# Reading an antibody interface with a DUF2249 protein

The target is a DUF2249 domain-containing protein from Actinomycetes: MSEPVEILRSAPADAVGTAPSGGSCGCGEHADEIPVLDVRGIPHAVRHGAVFGAFDQVRPGASLVIIAPHAPMPLLAQLSKRAPIETEFLTEGPLEWRVLITRLAA

The starting binder is an antibody Fv: VH: EVQLVQSGAEVKKPGASVKVSCKASGYTSTHGNMHWVRQAPGQGLEWIGYINLGTGEATYRRKFQGRVTMTADTSTSTVYMELSSLRSEDTAVYYCARLTPTPTMKLKSYWGQGTLVTVSS VL: DVQVTQSPSSLSASVGDRVTITCRSSQSLDDSNGASGLSWYLHKPGKAPQLLIYEASSRASGVPDRFSGSGSGTDFTLTISSLQPEDFATYYCQQSYTEPRTFGQGTKVEIK

Predicted starting complex, target first:
């Protein structure tokens, strides 16, 4: 049985509930389709820009997961200046930090 | 606000088991890691391991492998740590703990109040 | 296992003093991205521990500016610039970049 793995009100549904409901990606589908960006393989010098590019595709009310090699607190601070967000650690390393980033709708 | 409330103190005999609960309330309940840390009298802090609340998978420090089991009940937002084959050196205060980002994007730690487990014959 | 060792084991200080505690790791805590997996915690008897510093130098939420962390590689320092009455406690460093996560043995800061 798959229970919804969600932060209480801002990120309903887990990745298991993400069966695509129309074949479209990132274009207003329900919150269950959360893109995942693994930045551990992205060179440090360009990592923040790559995440900013992905984050800019996240509409208000939607979410992004990033996978980082350490807790990405400076990156999260920069994202919070670009838009209101909530964040939650899905895993806490030591080698894989999965961070759920939800862009707030208001 | 996140709060972690642990079960009450326990007195056990050597060879018994103890199961400590840690109930979370507030905004985060089903994701991330719940860590367990203990402090024996006159000693420092010792990391035991963690359970990932989303996957149910646990990681234990090698010295506890085989004697510790961590489980989570997502329906009640409660995490359990069971330690078996208790010895007198397991006498300690046991803490559950989480690390989480805050709205200012700095980390904050949330800890239970601690559970004293006393192992004596 | 990666061991971290604190110095001193204890110290006596007065309110207003500058206090420095060091933590040395048995191996580098720096990852390939320049981040250091070293945290500092404060612990008072009868209370839960509290995170002060993470990633060597980042102050946790709600932690006063008098607490600062520095260092990299194997050598790290916690500094309290002007000791306050509520700062008398035991301080622990912890490495978290490899498992098992390990704490230092603690530094007890006592009233002189």
């Amino acid at each position: 049985m798959s229970e919804p793995v969600e932060i209480l009100r801002s990120a309903p549904a887990d990745a298991v509930g993400t069966a695509p409901s129309g074949g479209s990606c990132g274009c207003g589908e329900h919150a269950d389709e959360i893109p995942v960006l693994d930045v551990r393989g992205i060179p440090h010098a360009v990592r923040h820009g790559a995440v900013f590019g992905a984050f800019d595709q996240v509409r208000p009310g939607a979410s992004l997961v990033i996978i980082a090699p350490h807790a990405p607190m400076p990156l999260l601070a920069q994202l919070s200046k670009r838009a209101p967000i909530e964040t939650e650690f899905l895993t806490e390393g030591p080698l894989e930090w999965r961070v759920l980033i939800t862009r707030l709708a208001a | 606000e996140v709060q972690l409330v642990q079960s009450g103190a326990e007195v056990k005999k050597p060879g018994a088991s103890v199961k400590v609960s840690c109930k979370a309330s507030g905004y985060t309940s089903t994701h991330g890691n719940m860590h367990w840390v203990r402090q024996a009298p006159g000693q420092g802090l010792e990391w035991i391991g963690y359970i990932n609340l989303g996957t149910g998978e646990a990681t234990y420090r090698r010295k506890f492998q085989g004697r510790v089991t961590m489980t989570a009940d997502t329906s009640t937002s409660t995490v359990y740590m069971e330690l078996s084959s208790l010895r007198s050196e397991d006498t300690a205060v046991y803490y559950c703990a989480r690390l989480t980002p805050t709205p200012t994007m700095k980390l904050k730690s949330y800890w239970g109040q601690g559970t004293l487990v006393t192992v004596s014959s | 296992d990666v061991q971290v060792t604190q110095s001193p084991s204890s110290l006596s200080a007065s309110v207003g003093d500058r206090v420095t505690i060091t933590c040395r790791s048995s191996q580098s805590l720096d990852d390939s991205n320049g981040a250091s997996g070293l945290s500092w915690y404060l612990h008072k008897p009868g209370k839960a521990p509290q995170l002060l510093i993470y990633e060597a130098s980042s102050r946790a939420s709600g932690v006063p500016d008098r607490f600062s962390g520095s260092g990299s590689g194997t050598d790290f320092t916690l500094t309290i610039s002007s000791l306050q009455p509520e700062d008398f406690a035991t301080y622990y460093c912890q490495q978290s970049y490899t498992e098992p996560r390990t704490f230092g043995q603690g530094t007890k800061v006592e009233i002189k």

The site spans a helical patch around target Met73 and Leu76, a strand running through Phe89 to Glu92, and loops bearing His70 and Pro94, with Arg47 nearby. Binder residues are marked HC (heavy chain) or LC (light chain), and unmarked residues belong to the target. Numbering is sequential along each chain.

All structures and binding effects described here are computed, with none measured experimentally. Each candidate is made from the parent sequence, the best design up to that point.

## Candidate 1

Problem: HC Gly26 has no steady target contact, while LC Arg101 hydrogen-bonds to the Glu92 backbone. What do HC Gly26Met and LC Arg101Phe do?

Solution: The pair is predicted to weaken binding and is dropped. The complex cannot be modelled reliably. Phenylalanine cannot supply arginine's side-chain hydrogen bond, a plausible cost, though the glycine substitution may also matter.

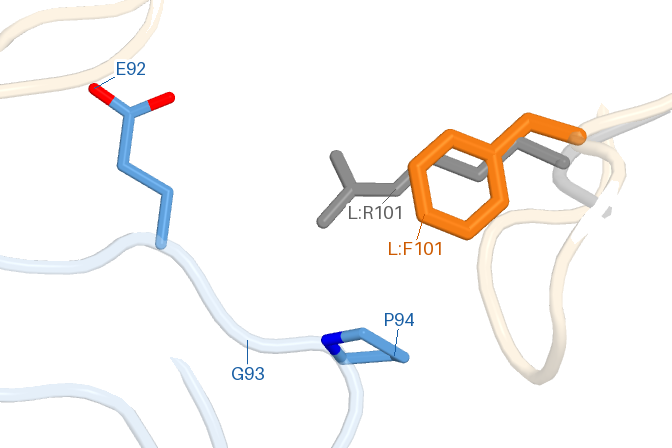
LC Arg101Phe is shown with the old side chain gray, the new one orange, and target Glu92, Gly93 and Pro94 blue. The close-ups each come from a single predicted structure, whose polar contacts are dashed; only those that persist from model to model count as bonds in the text.

## Candidate 2

Problem: LC Ala35 rests against His70, and LC Glu99 against Pro94. How does a candidate with LC Ala35Val and LC Glu99Asp fare?

Solution: It is far superior by the score and becomes the parent sequence. Both residues keep their partners, while the binder shifts and LC Glu55 meets Ala71. A larger nonpolar group and a shorter acid may seat the light chain better, but their contributions cannot be separated.

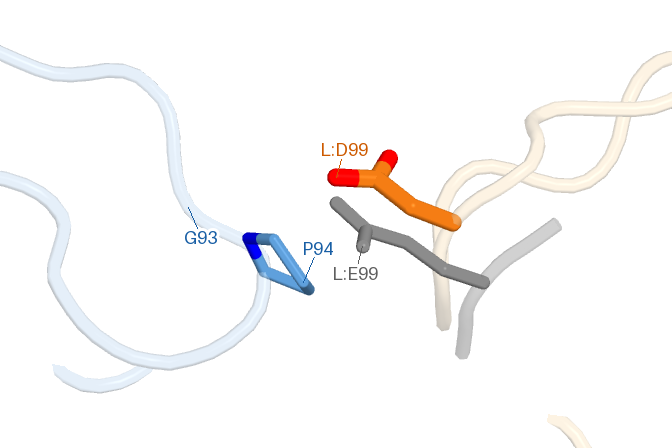
LC Glu99Asp is shown with target Gly93 and Pro94.

## Candidate 3

Problem: HC Asn33 lies against Glu92 and hydrogen-bonds to it through its own backbone. HC Leu99 grazes Phe89 and Glu92. What follows from HC Asn33Leu and HC Leu99Tyr?

Solution: Binding is predicted to weaken greatly, so the parent sequence stays. HC Leu33 touches Thr91 and Glu92 without the hydrogen bond, and the tyrosine adds little contact. In the shifted complex, HC Arg98 gains a salt bridge to Glu88, but HC Gly32 loses its backbone bond to Phe89 and HC Met105 leaves Ser80 and Ile85. Disrupted pairing with the target strand is a likely cause.

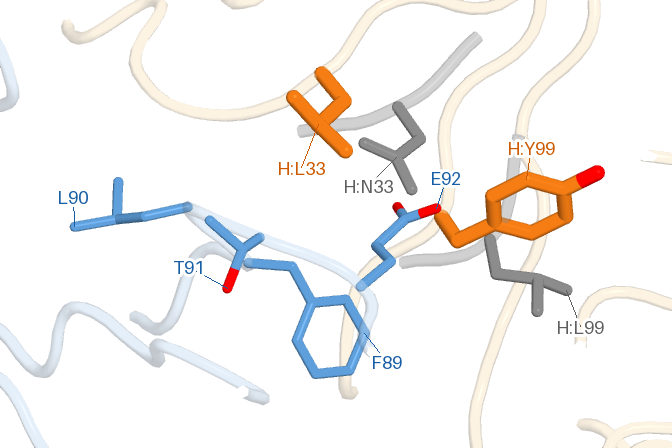
HC Asn33Leu and HC Leu99Tyr appear beside target Phe89 through Glu92.

## Candidate 4

Problem: HC Lys106, in the third heavy-chain binding loop, only brushes Met73. What is the effect of HC Lys106Trp?

Solution: This candidate is inferior by the score and is set aside. Tryptophan makes no more contact with Met73, and the binder moves, separating LC Glu55 from Ala71. The large ring apparently disturbs the fit without adding useful packing.

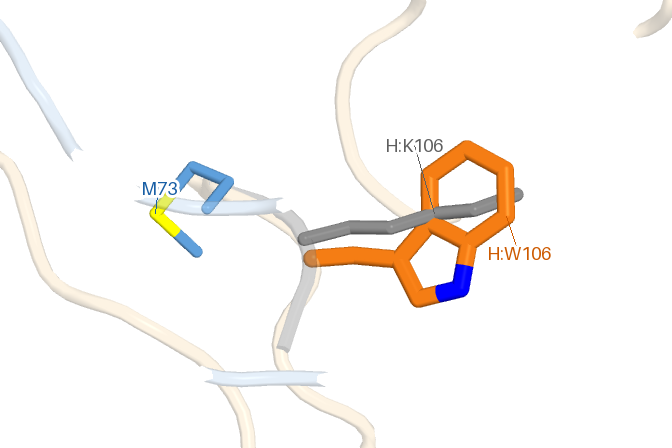
HC Lys106Trp is shown with target Met73.

## Candidate 5

Problem: HC His31 packs against Glu88 and Leu90, HC Tyr50 skims Gly93 and Pro94, and framework residue LC Tyr54 contacts Met73. What happens with HC His31Thr, HC Tyr50Asp and LC Tyr54His?

Solution: Together they are predicted to weaken binding, and none is kept. The threonine hydrogen-bonds to Glu88 and the Phe89 backbone, and LC His54 still meets Met73, but HC Asp50 has no steady partner. Losing the tyrosine rings may cost more than the new bonds return.

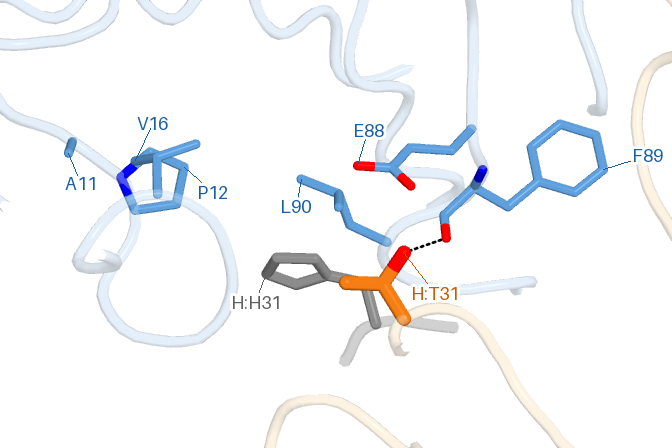
HC His31Thr appears among target residues including Glu88, Phe89 and Leu90.

## Candidate 6

Problem: HC Thr30 hardly reaches Ala11, while HC Leu107 nestles against Met73 and Phe89. How do HC Thr30Leu and HC Leu107Ser compare with the parent sequence?

Solution: The candidate is far inferior by the score and is discarded, with no dependable binding geometry. Small, polar serine probably cannot replace leucine on this hydrophobic patch, although that substitution is not tested alone.

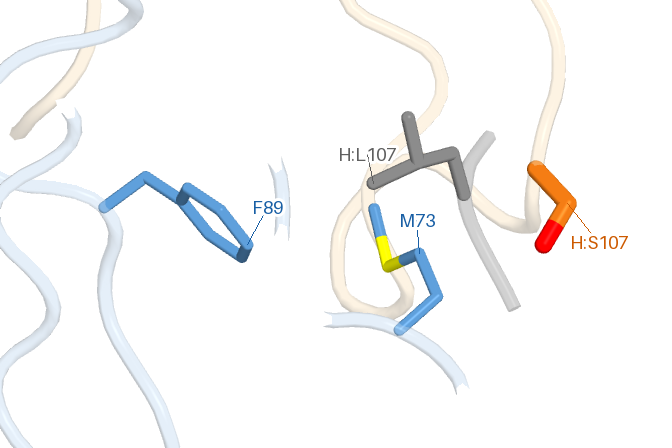
HC Leu107Ser is shown with target Met73 and Phe89.

## Candidate 7

Problem: The ring of HC His31 lies against Glu88 and Leu90. What does HC His31Tyr do?

Solution: Predicted binding is essentially unchanged, and histidine stays. Tyrosine covers the same residues despite a shift in the binder's placement, suggesting that either flat ring serves here.

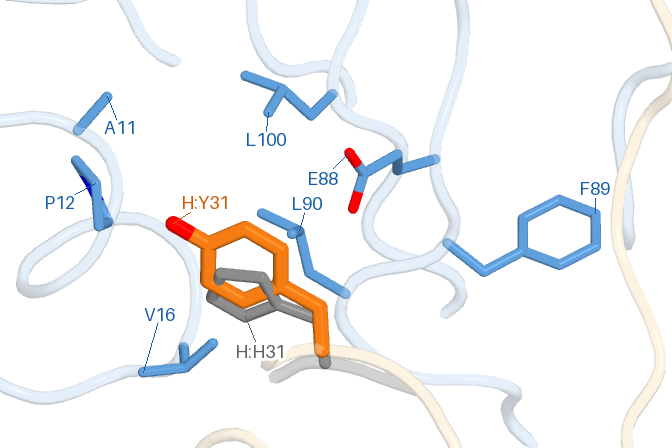
HC His31Tyr appears with target residues including Ala11, Glu88 and Leu90.

## Candidate 8

Problem: HC Met105 fits among Leu76, Ala77, Ser80, Ile85 and Thr87. LC Asp31 hydrogen-bonds to His70, and LC Arg101 to the Glu92 backbone. What results from HC Met105Ile, LC Asp31Ser and LC Arg101His?

Solution: The set is predicted to weaken binding sharply and is rejected. No trustworthy arrangement emerges. Branched isoleucine may lack methionine's flexible reach between helix and strand, and the shorter light-chain residues may miss their partners.

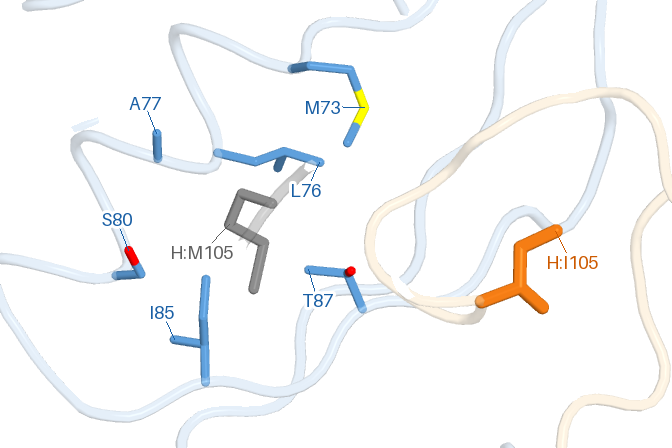
HC Met105Ile, laid onto the earlier design's pose, is shown with target Met73, Leu76, Ala77, Ser80, Ile85 and Thr87.

## Candidate 9

Problem: HC Leu99 lightly touches Phe89 and Glu92, and LC Asp31 hydrogen-bonds to His70. How do HC Leu99Phe and LC Asp31Glu fare?

Solution: By the score they are inferior, so the parent sequence stands. The phenylalanine remains marginal, and the glutamate touches His70 without the bond. The LC Ser32 backbone now bonds to His70, but LC Asn33 loses its bond to Arg47, LC Val35 leaves His70 and HC Met105 leaves Ser80. Added size at either position may displace these neighbours.

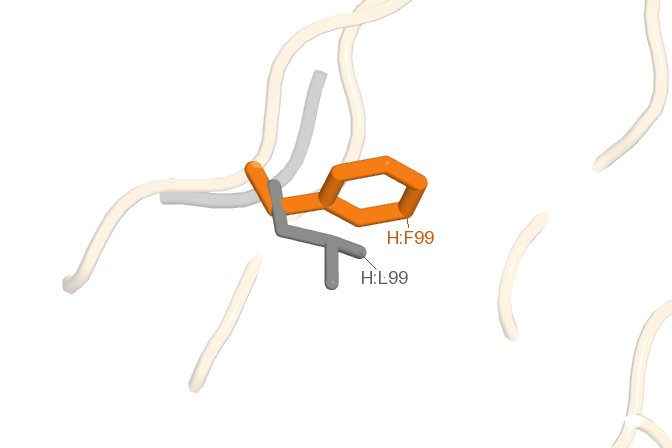
HC Leu99Phe is shown with no target residue close enough to draw.

## Candidate 10

Problem: LC Asp31 bonds to His70, while LC Tyr97 just reaches Pro94. What is expected of LC Asp31Trp with LC Tyr97Phe?

Solution: The candidate is about level by the score and is not adopted. Tryptophan lies against Pro69 and His70 and hydrogen-bonds to the Pro69 backbone, while the phenylalanine stays peripheral. LC Asn33 trades its bond with Arg47 for one with His70, which LC Glu55 also bonds. Gains and losses seem to cancel.

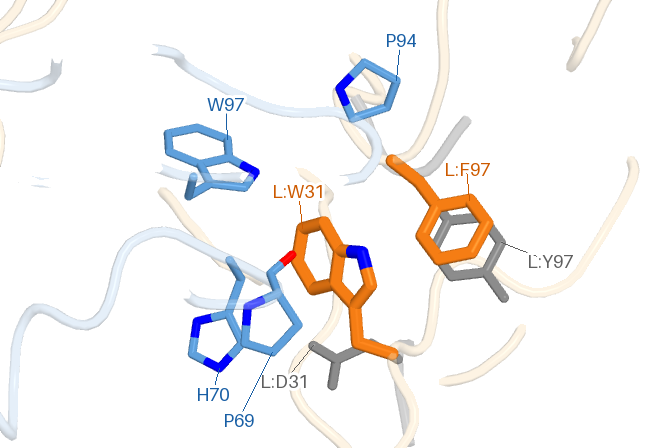
LC Asp31Trp and LC Tyr97Phe appear with target Pro69, His70, Pro94 and Trp97.

## Candidate 11

Problem: HC Thr30 makes only glancing contact with Ala11. What does HC Thr30Lys do?

Solution: It is predicted to strengthen binding and joins the parent sequence. The binder shifts, yet lysine has no steady partner, so direct contacts do not explain the gain. Longer-range attraction to the acidic target strand is one possibility.

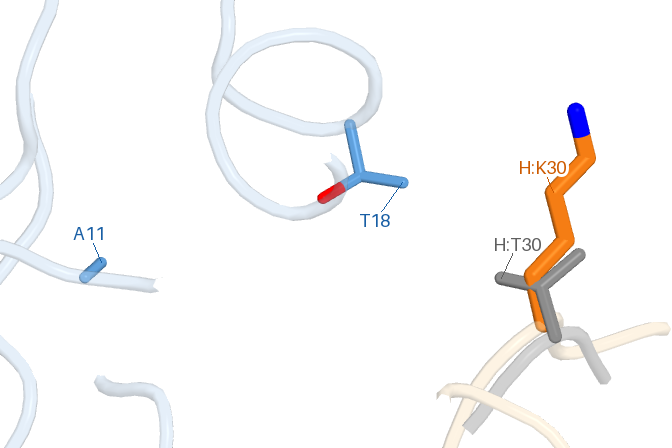
HC Thr30Lys is shown with target Ala11 and Thr18.

## Candidate 12

Problem: HC Leu99 grazes Phe89 and Glu92, HC Pro101 sits against Met73, Thr87 and Phe89, and LC Tyr54 meets Met73. What follows from HC Leu99Val, HC Pro101Leu and LC Tyr54Trp?

Solution: The result is far inferior by the score and is not carried forward. All these contacts persist, and HC Leu101 even adds Leu76, so the contacts leave the drop unexplained. Perhaps proline's rigid ring holds the loop in shape, or the larger residues crowd Met73.

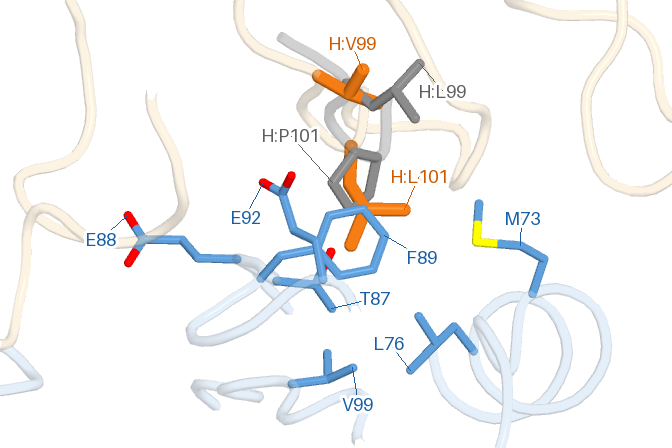
HC Pro101Leu and HC Leu99Val appear with target residues including Met73, Leu76, Thr87 and Phe89.

## Candidate 13

Problem: The HC Asn33 backbone bonds to Glu92, and HC Asn52 bonds to the Leu90 backbone. LC Glu55 touches His70 and Ala71, bonding to the latter's backbone. What do HC Asn33Pro, HC Asn52Thr and LC Glu55Asp do?

Solution: They are predicted to weaken binding severely and are dropped. All these hydrogen bonds disappear, as does the one between HC Gly32 and Phe89, although HC His35 gains one to Glu92. Proline has no backbone NH to donate, and the other replacements probably fall short of their partners.

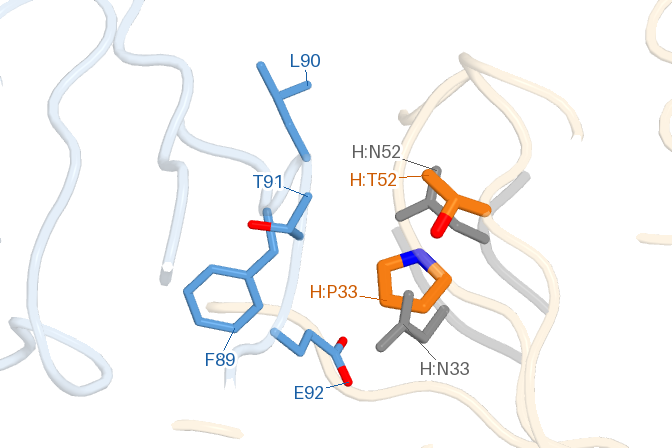
HC Asn33Pro and HC Asn52Thr are shown along target Phe89 through Glu92.

## Candidate 14

Problem: HC Ser29 hydrogen-bonds to Glu88, LC Asn33 rests on His70, and LC Tyr97 brushes Pro94. How does the combination of HC Ser29Ile, LC Asn33Asp and LC Tyr97Asn fare?

Solution: It is superior by the score, and all three enter the parent sequence. LC Asp33 keeps the His70 contact and forms a salt bridge with Arg47. The isoleucine has no steady contact, and LC Asn97 remains marginal. Charge pairing is the likeliest explanation, though no candidate isolates it.

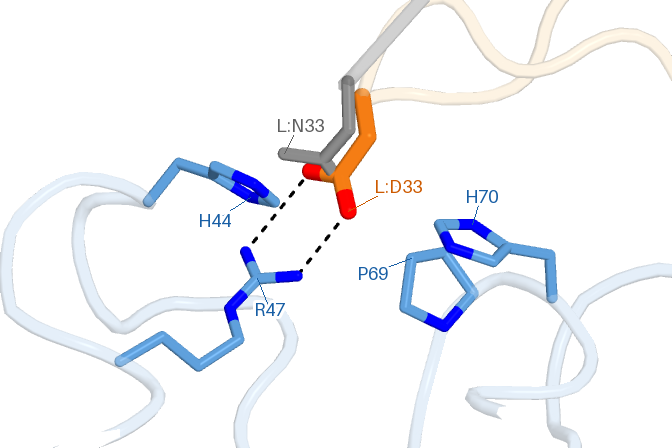
LC Asn33Asp appears with target His44, Arg47, Pro69 and His70.

## Candidate 15

Problem: HC Asn33 bonds through its backbone to Glu92, LC Asp31 touches Pro69 and bonds to His70, and LC Glu55 engages His70 and Ala71. What results from HC Asn33Asp, LC Asp31Ser and LC Glu55Arg?

Solution: Much weaker binding is predicted, so the parent sequence stays. HC Asp33 keeps the backbone bond but puts a negative charge beside Glu92. The serine scarcely reaches His70, and the arginine, still bonded to the Ala71 backbone, now lies against Pro74. Charge repulsion and reduced contact with His70 may both contribute.

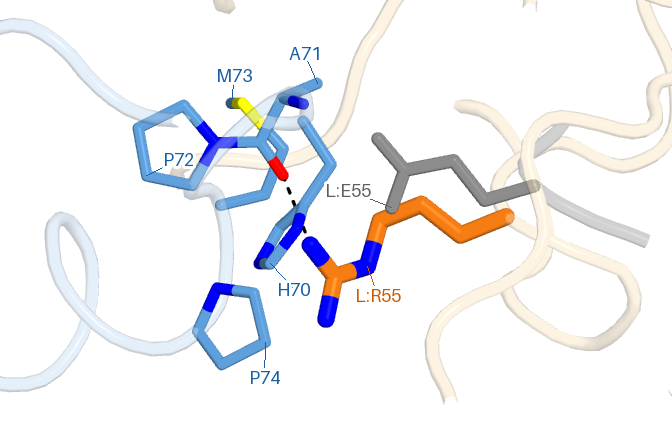
LC Glu55Arg is shown with target His70 through Pro74.

## Candidate 16

Problem: HC Asn33 packs against Glu92 and offers it a backbone hydrogen bond. What does HC Asn33Ser do alone?

Solution: There is no appreciable change by the score, and asparagine is retained. Serine preserves the backbone bond and adds a side-chain bond to Glu92 as the binder shifts. Unlike the leucine, proline and aspartate variants, it keeps that backbone bond without introducing a like charge, which may explain its tolerance.

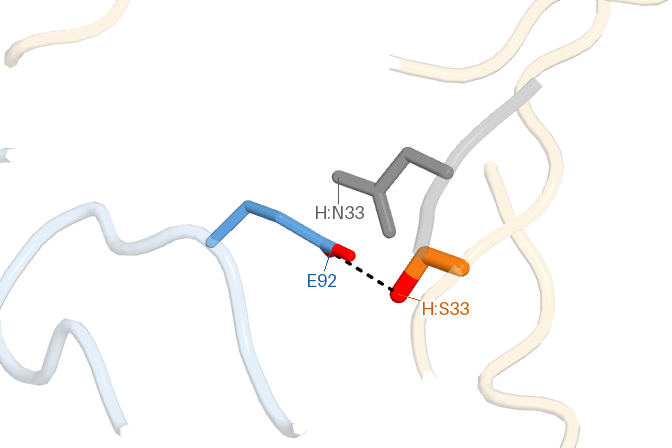
HC Asn33Ser is shown with target Glu92.

## Candidate 17

Problem: HC His31 still contacts Glu88 and Leu90, but now follows HC Ile29 and HC Lys30. How does HC His31Tyr fare in this setting?

Solution: Predicted binding again stays about the same, and the parent sequence is kept. Tyrosine retains the packing and hydrogen-bonds to the Ser10 backbone. Such a peripheral bond may merely replace one with water.

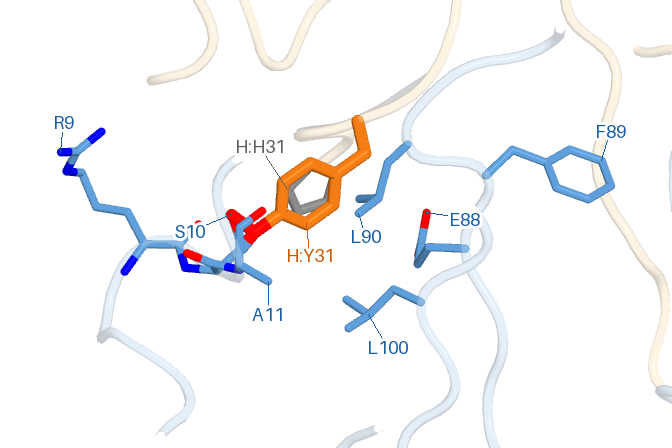
HC His31Tyr appears with target residues including Ser10, Glu88 and Leu90.

## Candidate 18

Problem: HC Leu107 contacts both Met73 and Phe89. What is the effect of HC Leu107Pro?

Solution: This substitution is predicted to weaken binding greatly and is rejected. Proline keeps only Met73, while HC Pro101 loses Met73 and Phe89 and HC Met105 loses Leu76. HC Arg98 gains a salt bridge to Glu92, and HC Thr100 reaches Phe89 and Glu92. Proline probably reshapes the loop, at a hydrophobic cost these new contacts cannot repay.

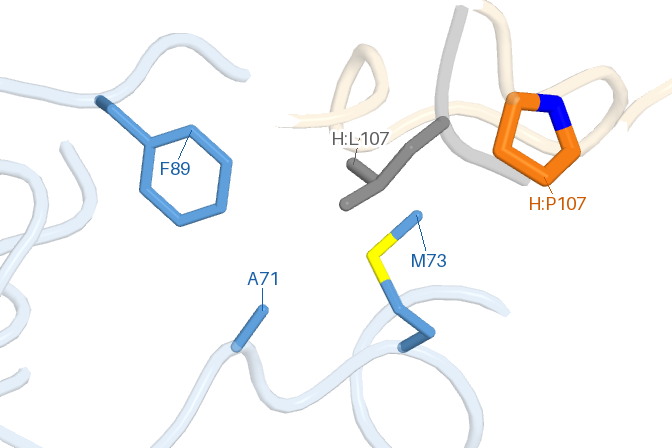
HC Leu107Pro is shown with target Ala71, Met73 and Phe89.

## What this target wants from a binder

The best design is candidate 14: VH: EVQLVQSGAEVKKPGASVKVSCKASGYTIKHGNMHWVRQAPGQGLEWIGYINLGTGEATYRRKFQGRVTMTADTSTSTVYMELSSLRSEDTAVYYCARLTPTPTMKLKSYWGQGTLVTVSS VL: DVQVTQSPSSLSASVGDRVTITCRSSQSLDDSDGVSGLSWYLHKPGKAPQLLIYEASSRASGVPDRFSGSGSGTDFTLTISSLQPEDFATYYCQQSNTDPRTFGQGTKVEIK

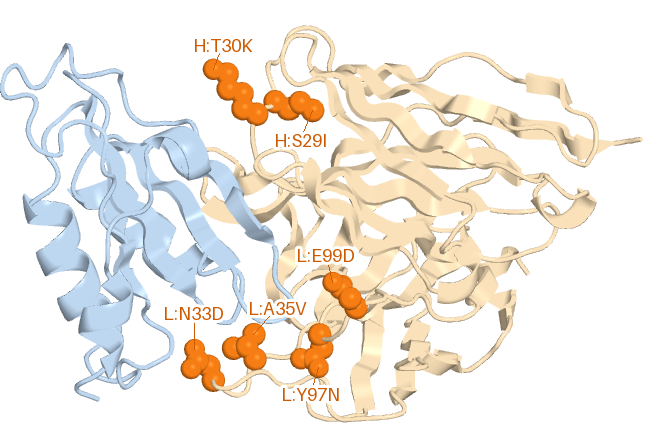
The whole final complex shows the target in pale blue, the binder in pale orange, and side chains that differ from the start as orange spheres.

This design carries HC Ser29Ile, HC Thr30Lys, LC Asn33Asp, LC Ala35Val, LC Tyr97Asn and LC Glu99Asp. It is far superior to the start by the score, and its interface is confidently modelled. Of these substitutions, only HC Thr30Lys is tested alone.

The predictions favor a hydrophobic centre, with HC Pro101 and HC Leu107 on Met73 and Phe89, LC Tyr54 beside Met73, and flexible HC Met105 between helix and strand. Along the strand, they favor hydrogen bonds from HC Gly32, HC Asn33, HC Asn52 and LC Arg101. HC position 33 suits a small, neutral, polar residue, and HC position 31 accepts histidine or tyrosine.

Around His70, the favored light chain offers LC Val35, LC Glu55 and LC Asp31, though tryptophan appears tolerable at the last position. It also places LC Asp33 opposite Arg47 and the short LC Asp99 against Pro94.

The predictions argue against proline at HC position 107 and tryptophan at HC position 106. Less directly, from combined substitutions, they discourage making the hydrophobic centre polar, breaking backbone bonds to the strand, adding an aromatic ring at HC position 99, or placing an acid beside Glu92.